Q: The target is a DksA C4-type domain-containing protein from Streptomyces, and the binder is a 75-residue minibinder.

Target: MSDLPPAERLAKLHTLEEWLAWQLESTRRKIRDLEQQQKRQAQQYVVEPPIHIHHPEGATVHRAGCTTIRRSVRHMSARDARIALEKDPRMFHACEDCAPGRSLGLTAG

Starting design: SEVRRAKDNLMRVLERMARTGSYGKKEKKEVRRAIRELKRAIKRGLKDPGVSDEEKRFFRLMEAALEMYEEAFLN

Backbone model:
């Protein structure tokens, strides 16, 4: 009652196996690309601690790659950078050189 | 709110230090105390269901900045 000889059925299964392997690898590649994109978006900004211990310095938000960074930084997303700069400009302020407020679409204030 | 009051207190301490130019042991102890009080207020605010998600996110950013400050300047 088999519609095809065993050799033909085996060949079709091997073709299917090859196609599934290609689909799996293509999917894995897409996953890696999206994970890298999410990581880059989470690291678009950085925060640098104050230079001095007294009030006027505050923490500074920079765009990633800013050349004026002088101390160790922590990474921030655009969302976190916006919240920090909007909620308390005394505690968080924008770097004058790389202008992260402009790239975030914030009013200069 | 408790977080706002504690933040204002820390800012007053830092402003006084800037005005007087004094950064001695007494001043550092006062800043450490003010930071501890602000961190305590932040922890309570993070557990308060009446505080919005955005405000809680800001509290976590503030806490991280305070820890960076302590590591860089007080320890």
């Amino acid at each position: 009652m088999s519609d095809l000889p065993p050799a033909e059925r085996l060949a079709k299964l091997h073709t299917l196996e090859e196609w599934l392997a290609w689909q799996l690898e293509s999917t894995r590649r897409k996953i890696r690309d999206l994970e890298q994109q999410q990581k880059r978006q989470a690291q678009q900004y950085v925060v640098e601690p104050p230079i001095h211990i007294h009030h006027p310095e505050g923490a500074t938000v920079h765009r990633a790659g800013c050349t004026t960074i002088r101390r160790s930084v922590r990474h921030m997303s655009a969302r976190d950078a916006r919240i920090a700069l909007e909620k308390d400009p005394r505690m968080f302020h924008a770097c004058e050189d790389c202008a992260p407020g402009r790239s975030l679409g914030l009013t200069a204030g | 709110s408790e977080v706002r009051r504690a933040k204002d207190n820390l800012m007053r301490v830092l402003e006084r230090m800037a005005r007087t130019g004094s950064y001695g042991k007494k001043e550092k102890k006062e800043v450490r105390r003010a930071i501890r009080e602000l961190k305590r207020a932040i922890k309570r605010g993070l557990k308060d269901p009446g505080v919005s998600d955005e405000e809680k996110r800001f509290f976590r950013l503030m806490e991280a900045a305070l820890e960076m400050y302590e590591e860089a300047f007080l320890n």

How does this design sit on the target?

A: Every structure and binding outcome here comes from computation, not measurement. The binder's third helix supplies most of the interface. Its Phe58 and Leu61 rest on the target helix bearing Ile83 and Ala84, its Met68 lies against target Val47 and Arg74, and its Phe73 meets the target loop around Pro50. From the first helix, Lys7 and Glu15 form salt bridges with target Asp88 and Arg90. Each candidate is compared with the parent, the best design so far.

Q: Does Leu61Tyr/Met68Phe compromise binding relative to the starting design?

A: Yes, predicted binding is far worse. Binder Leu61 normally nestles against target Asp80, Ile83 and Ala84, and Met68 against the target strands, but this candidate has no reliable pose. The rings may be too bulky, though neither mutation can be blamed alone.

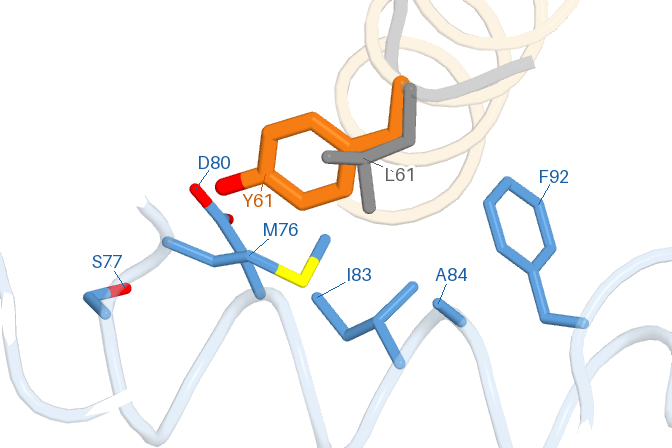
Leu61Tyr laid onto the parent's pose, with the old side chain gray, the new one orange, and target residues including Asp80, Ile83 and Ala84 blue. These views use one predicted model apiece and draw its polar contacts as dashes; only those that persist from model to model count as bonds in the text.

Q: Is Arg57Gln/Phe73Met better, worse or a tie?

A: A predicted tie. Binder position 57 trades its salt bridge to target Asp80 for a hydrogen bond and stops placing a positive charge beside target Arg79, changes that may offset each other. Binder Met73 touches target Ile53, whereas the ring covers Pro50, Ile51, His52 and Arg71.

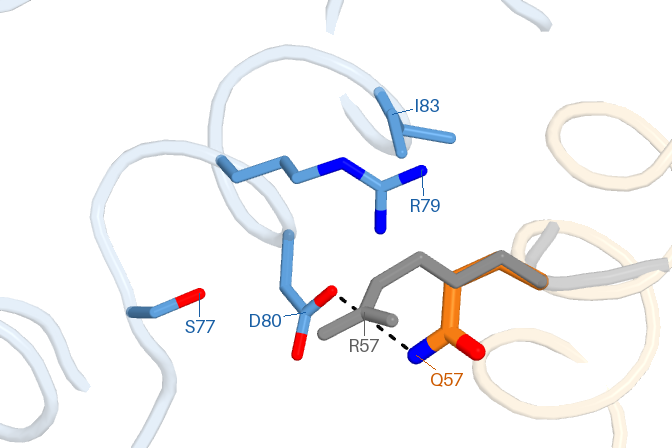
Arg57Gln beside target Arg79, Asp80 and Ile83.

Q: Does Leu61His/Ala65Phe bring about stronger binding?

A: No, modelled binding weakens, and the binder's placement becomes uncertain. In the parent, Leu61 lies on the target helix and little Ala65 sits against target Phe92. A polar ring at the first site or crowding at the second could be responsible.

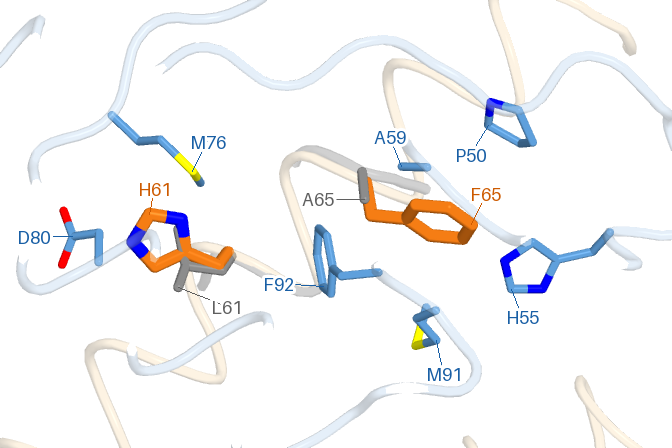
Leu61His/Ala65Phe near target Asp80, Met91 and Phe92.

Q: Does Ala64Met weaken or strengthen binding?

A: It strengthens predicted binding, and this candidate becomes the parent. Alanine only grazes target Arg74, while methionine lies against both Arg74 and Val47. Its flexible, nonpolar chain probably covers strand surface that a methyl group cannot reach.

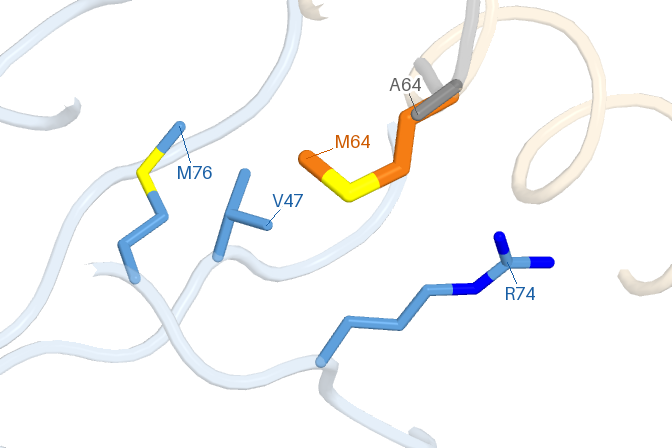
Ala64Met with target Val47, Arg74 and Met76.

Q: Tell me whether Phe58Val affects binding.

A: It seems to: computed binding weakens. The phenylalanine spans target Ile83, Ala84, Lys87, Asp88 and Phe92, but valine reaches only Lys87, and binder Glu54 also loses its packing against that helix. Valine is probably too short for so broad a patch.

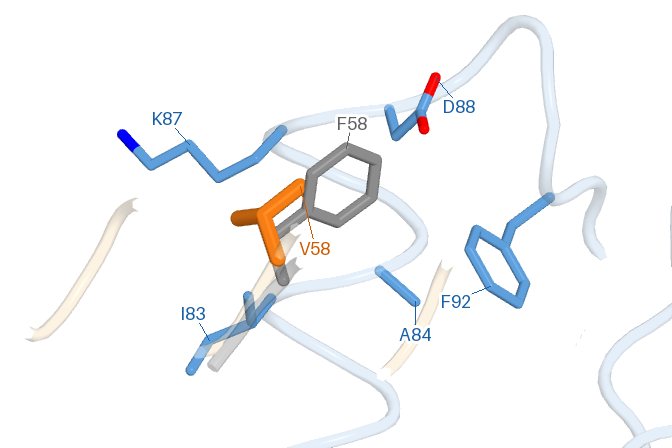
Phe58Val among target Ile83, Lys87 and Phe92.

Q: Does Met64Tyr/Glu67Tyr compromise binding?

A: Yes, severely in the prediction, with no dependable pose. The pair replaces both the methionine lying on target Val47 and Arg74 and a glutamate that forms a salt bridge with Arg74. Either loss, or the added bulk, might account for it.

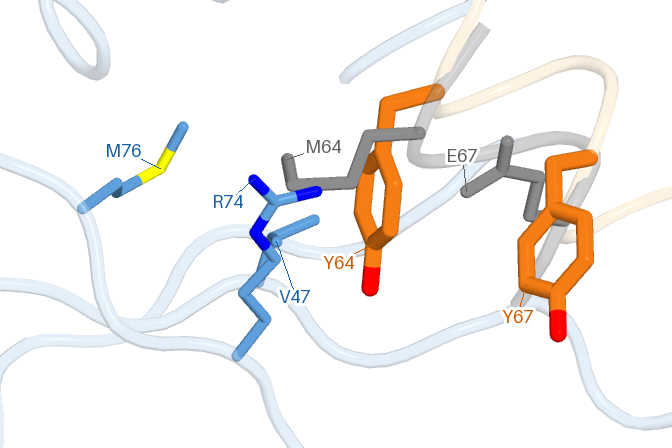
Met64Tyr/Glu67Tyr near target Val47, Arg74 and Met76.

Q: How would you tag Phe73Gln: better, worse or tie?

A: Tie, as modelled. The parent's ring touches target Pro50, His52 and Arg71. Glutamine stays against His52 and hydrogen-bonds to the Pro50 backbone, so a polar contact may make up for the lost packing.

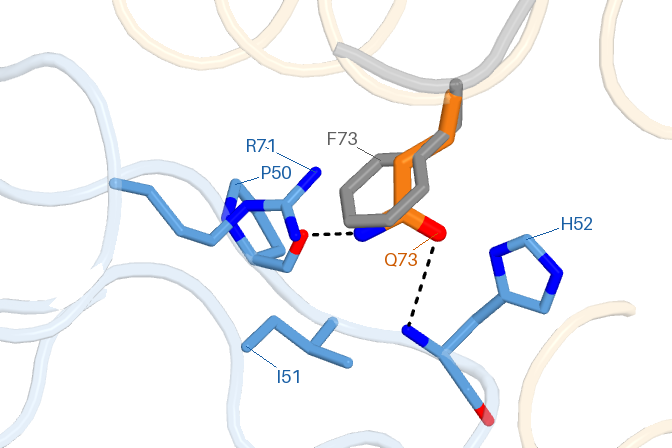
Phe73Gln beside target Pro50, His52 and Arg71.

Q: Does Met68Asp give stronger binding than the parent's?

A: Yes, stronger binding is predicted, making this the new parent. Methionine touches target Val47, Glu48, Pro49, Val73 and Arg74. Aspartate keeps Pro49 and forms a salt bridge with Arg74, while binder Glu71 loses its own bridge there. Binder Met17 and Tyr23 also gain contact with target Ile53 and His54, so the charge pair may be only part of the benefit.

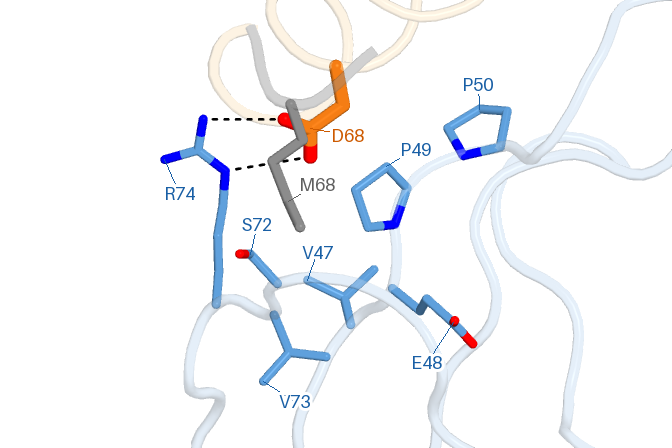
Met68Asp with target Val47, Pro49 and Arg74.

Q: Does Asp68Val strengthen binding or weaken it?

A: It greatly weakens predicted binding, leaving no trustworthy pose. Valine cannot pair with target Arg74 as aspartate does, and its short, branched chain presumably lacks methionine's reach as well.

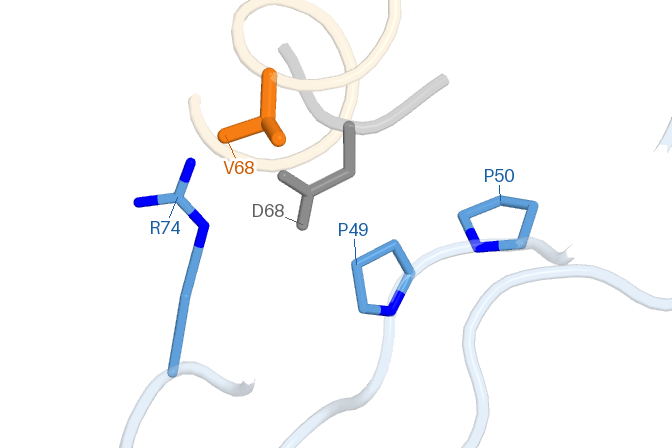
Asp68Val laid onto the parent's pose, near target Pro49, Pro50 and Arg74.

Q: Does Phe73Leu affect how the binder binds?

A: It seems to: modelled binding is far weaker. Leucine retains the ring's contacts with target His52 and Ile53 but loses Pro50. That hardly explains so large a drop, since the earlier candidate with Met73 also lacks the Pro50 contact and ties.

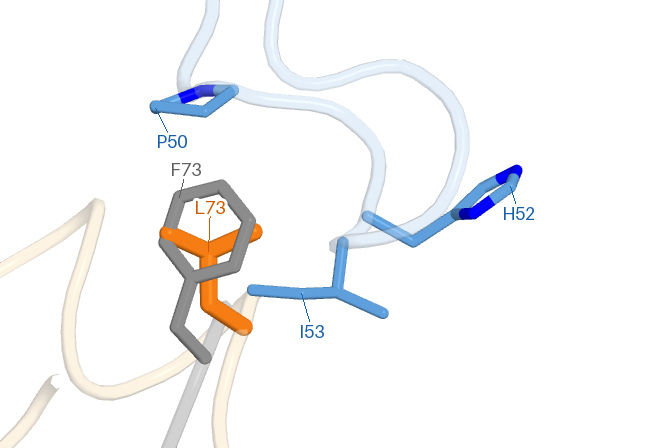
Phe73Leu against target Pro50, His52 and Ile53.

Q: Does Leu10Arg/Asp68Met compromise binding?

A: No, it's a predicted improvement, and both mutations carry forward. Binder Met68 recovers its broad packing around target Val47 and Arg74, and binder Glu71 pairs with Arg74 again, though binder Lys7 loses some contact with target Asp88. This new parent differs from the earlier Ala64Met parent only by Leu10Arg, which points to the arginine as helpful. Neither residue at binder position 10 touches the target consistently, so the contacts don't say why.

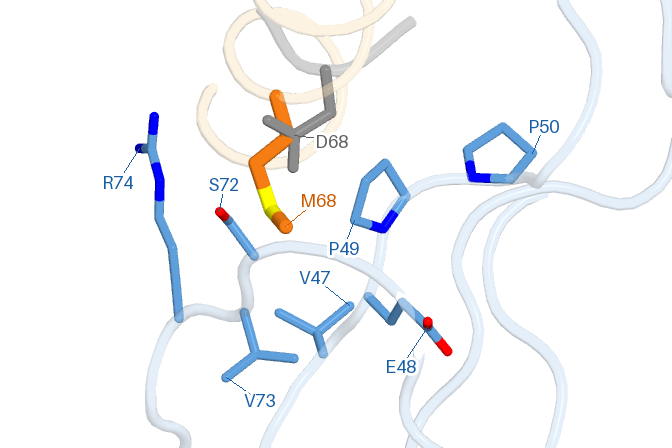
Asp68Met with target Val47, Pro49, Val73 and Arg74.

Q: Is Arg57Gln alone better, worse or a tie?

A: A computed tie, so the parent stays. A hydrogen bond replaces the salt bridge with target Asp80, and contact with target Ile83 remains. Relief from repulsion by target Arg79 plausibly balances the lost charge pair.

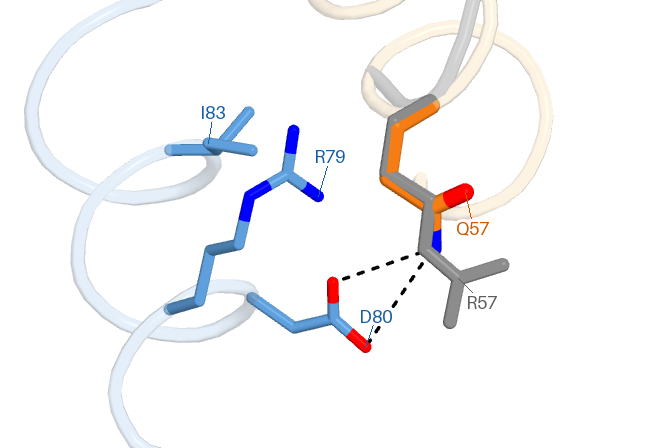
Arg57Gln with target Arg79, Asp80 and Ile83.

Q: Does Arg44Lys/Met68Trp produce stronger binding?

A: No, predicted binding falls sharply. Binder position 44 has no lasting target contact either way, and tryptophan touches the same target residues as methionine. A poor fit of the rigid ring is plausible, but the contacts don't show it, and the mutations aren't separated.

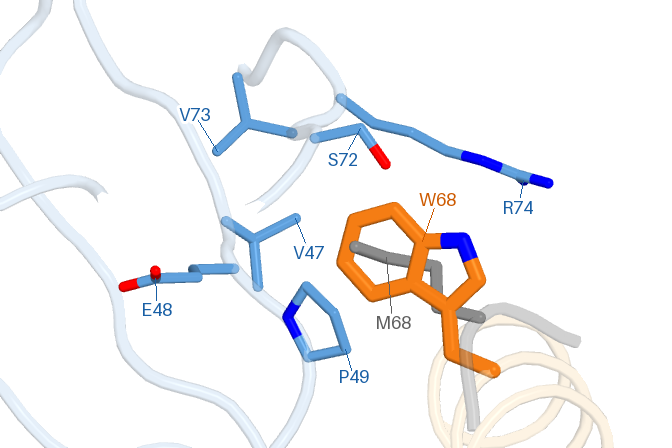
Met68Trp against target Val47, Pro49 and Arg74.

Q: Does Glu55Asp/Arg57Gln weaken or strengthen binding?

A: Neither; it's expected to hold steady. The shorter acid at binder position 55 still forms a salt bridge with target Lys87, and binder Gln57 again swaps the bridge to target Asp80 for a hydrogen bond.

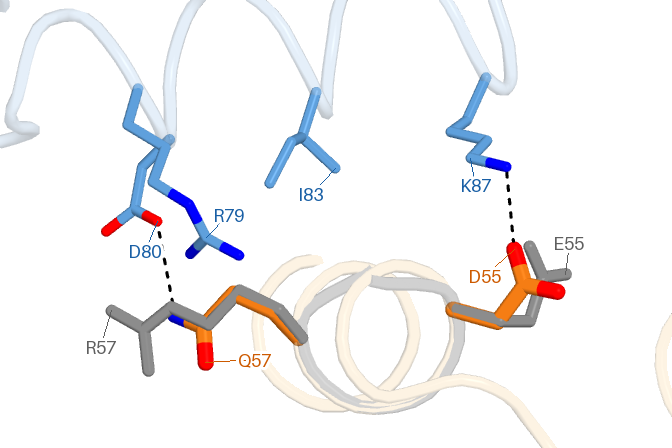
Glu55Asp/Arg57Gln beside target Asp80, Ile83 and Lys87.

Q: Tell me whether Met11Phe/Glu55Asp changes binding.

A: It doesn't appear to in the prediction. Phenylalanine rests on target Pro56 and Arg90 just as methionine does, and aspartate preserves the pairing with target Lys87. Both mutations conserve the local chemistry.

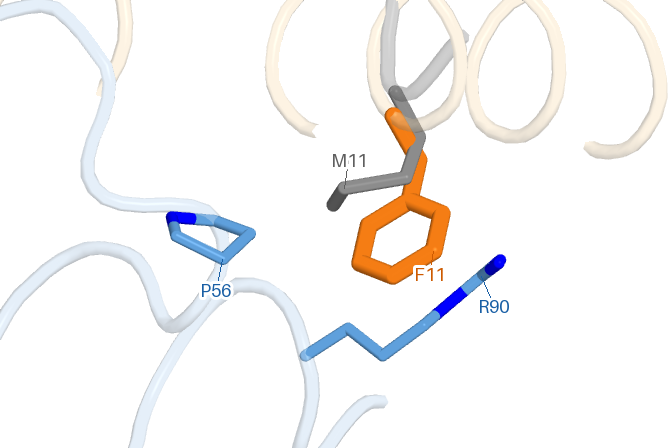
Met11Phe near target Pro56 and Arg90.

Q: Does Met64Arg compromise binding relative to the parent?

A: Yes, computed binding is much worse, and no convincing pose emerges. Methionine lies on target Val47 and Arg74, so arginine would probably put a positive charge next to another while sacrificing nonpolar packing.

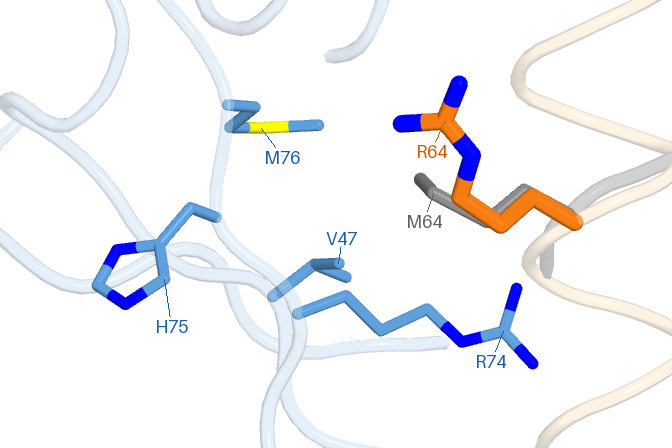
Met64Arg near target Val47, Arg74 and Met76.

Q: Better, worse or tie for Ala72Asp/Phe73His?

A: Tie, by prediction. Binder Asp72 keeps alanine's contact with target Pro49 and adds a salt bridge to target Arg71. Histidine stays on target His52 and Ile53 and hydrogen-bonds to the Pro50 backbone, but loses Ile51. Binder Leu66 also parts from target Met91, so gains and losses may cancel.

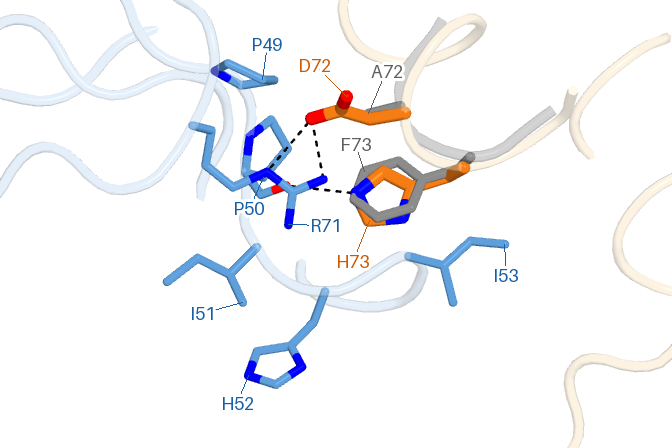
Ala72Asp/Phe73His with target Pro49, Pro50, His52 and Arg71.

Q: Does Met11Phe alone bring about stronger binding?

A: No, modelled binding matches the parent's. Here the ring keeps target Arg90 but not Pro56. Binder Glu15 and Leu66 lose their contacts with target Arg90 and Met91, while binder Leu61 gains target Phe92, with no evident net effect.

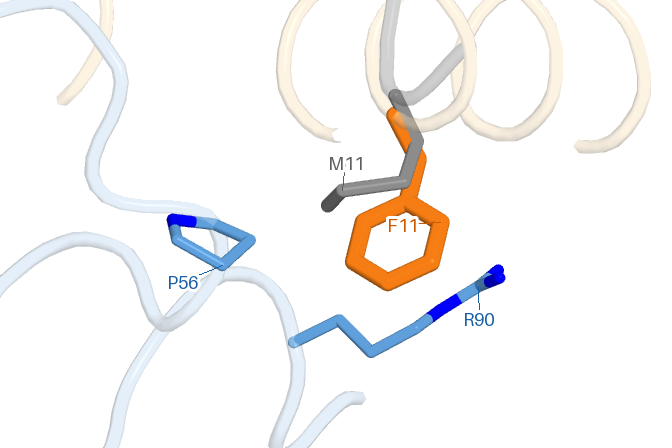
Met11Phe with target Pro56 and Arg90.

Q: Which design comes out best overall?

A: The one that differs from the start by Leu10Arg/Ala64Met, with Met68 restored. It is predicted to bind far better than the starting design, and its interface is modelled with confidence.

Its sequence: SEVRRAKDNRMRVLERMARTGSYGKKEKKEVRRAIRELKRAIKRGLKDPGVSDEEKRFFRLMEMALEMYEEAFLN

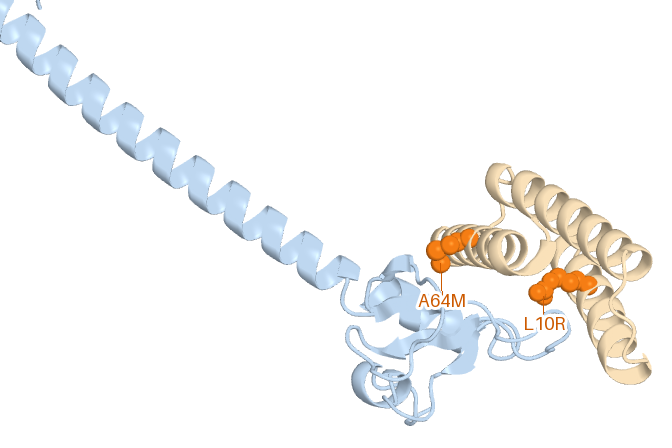
The whole final complex, with the target pale blue, the binder pale orange, and binder Arg10 and Met64 as orange spheres.

Q: What does this target want from a binder?

A: The predictions favor a nonpolar face on the binder's third helix: a broad ring at Phe58, with Leu61 beside it on the target helix, small Ala65 against target Phe92, and flexible Met64 reaching target Val47 and Arg74. Binder position 68 works with either methionine's packing or aspartate's salt bridge. Around that face, binder acids pair with target Arg74, Lys87 and Arg90, while binder Arg10 appears to help indirectly.

They tolerate binder Phe11, Asp55 and Gln57, and at position 73 glutamine or, in paired mutations, methionine or histidine. They disfavor valine at 58 or 68, arginine at 64 and leucine at 73. New rings at 61, 64, 65, 67 and 68 also look risky, although that evidence comes entirely from paired mutations.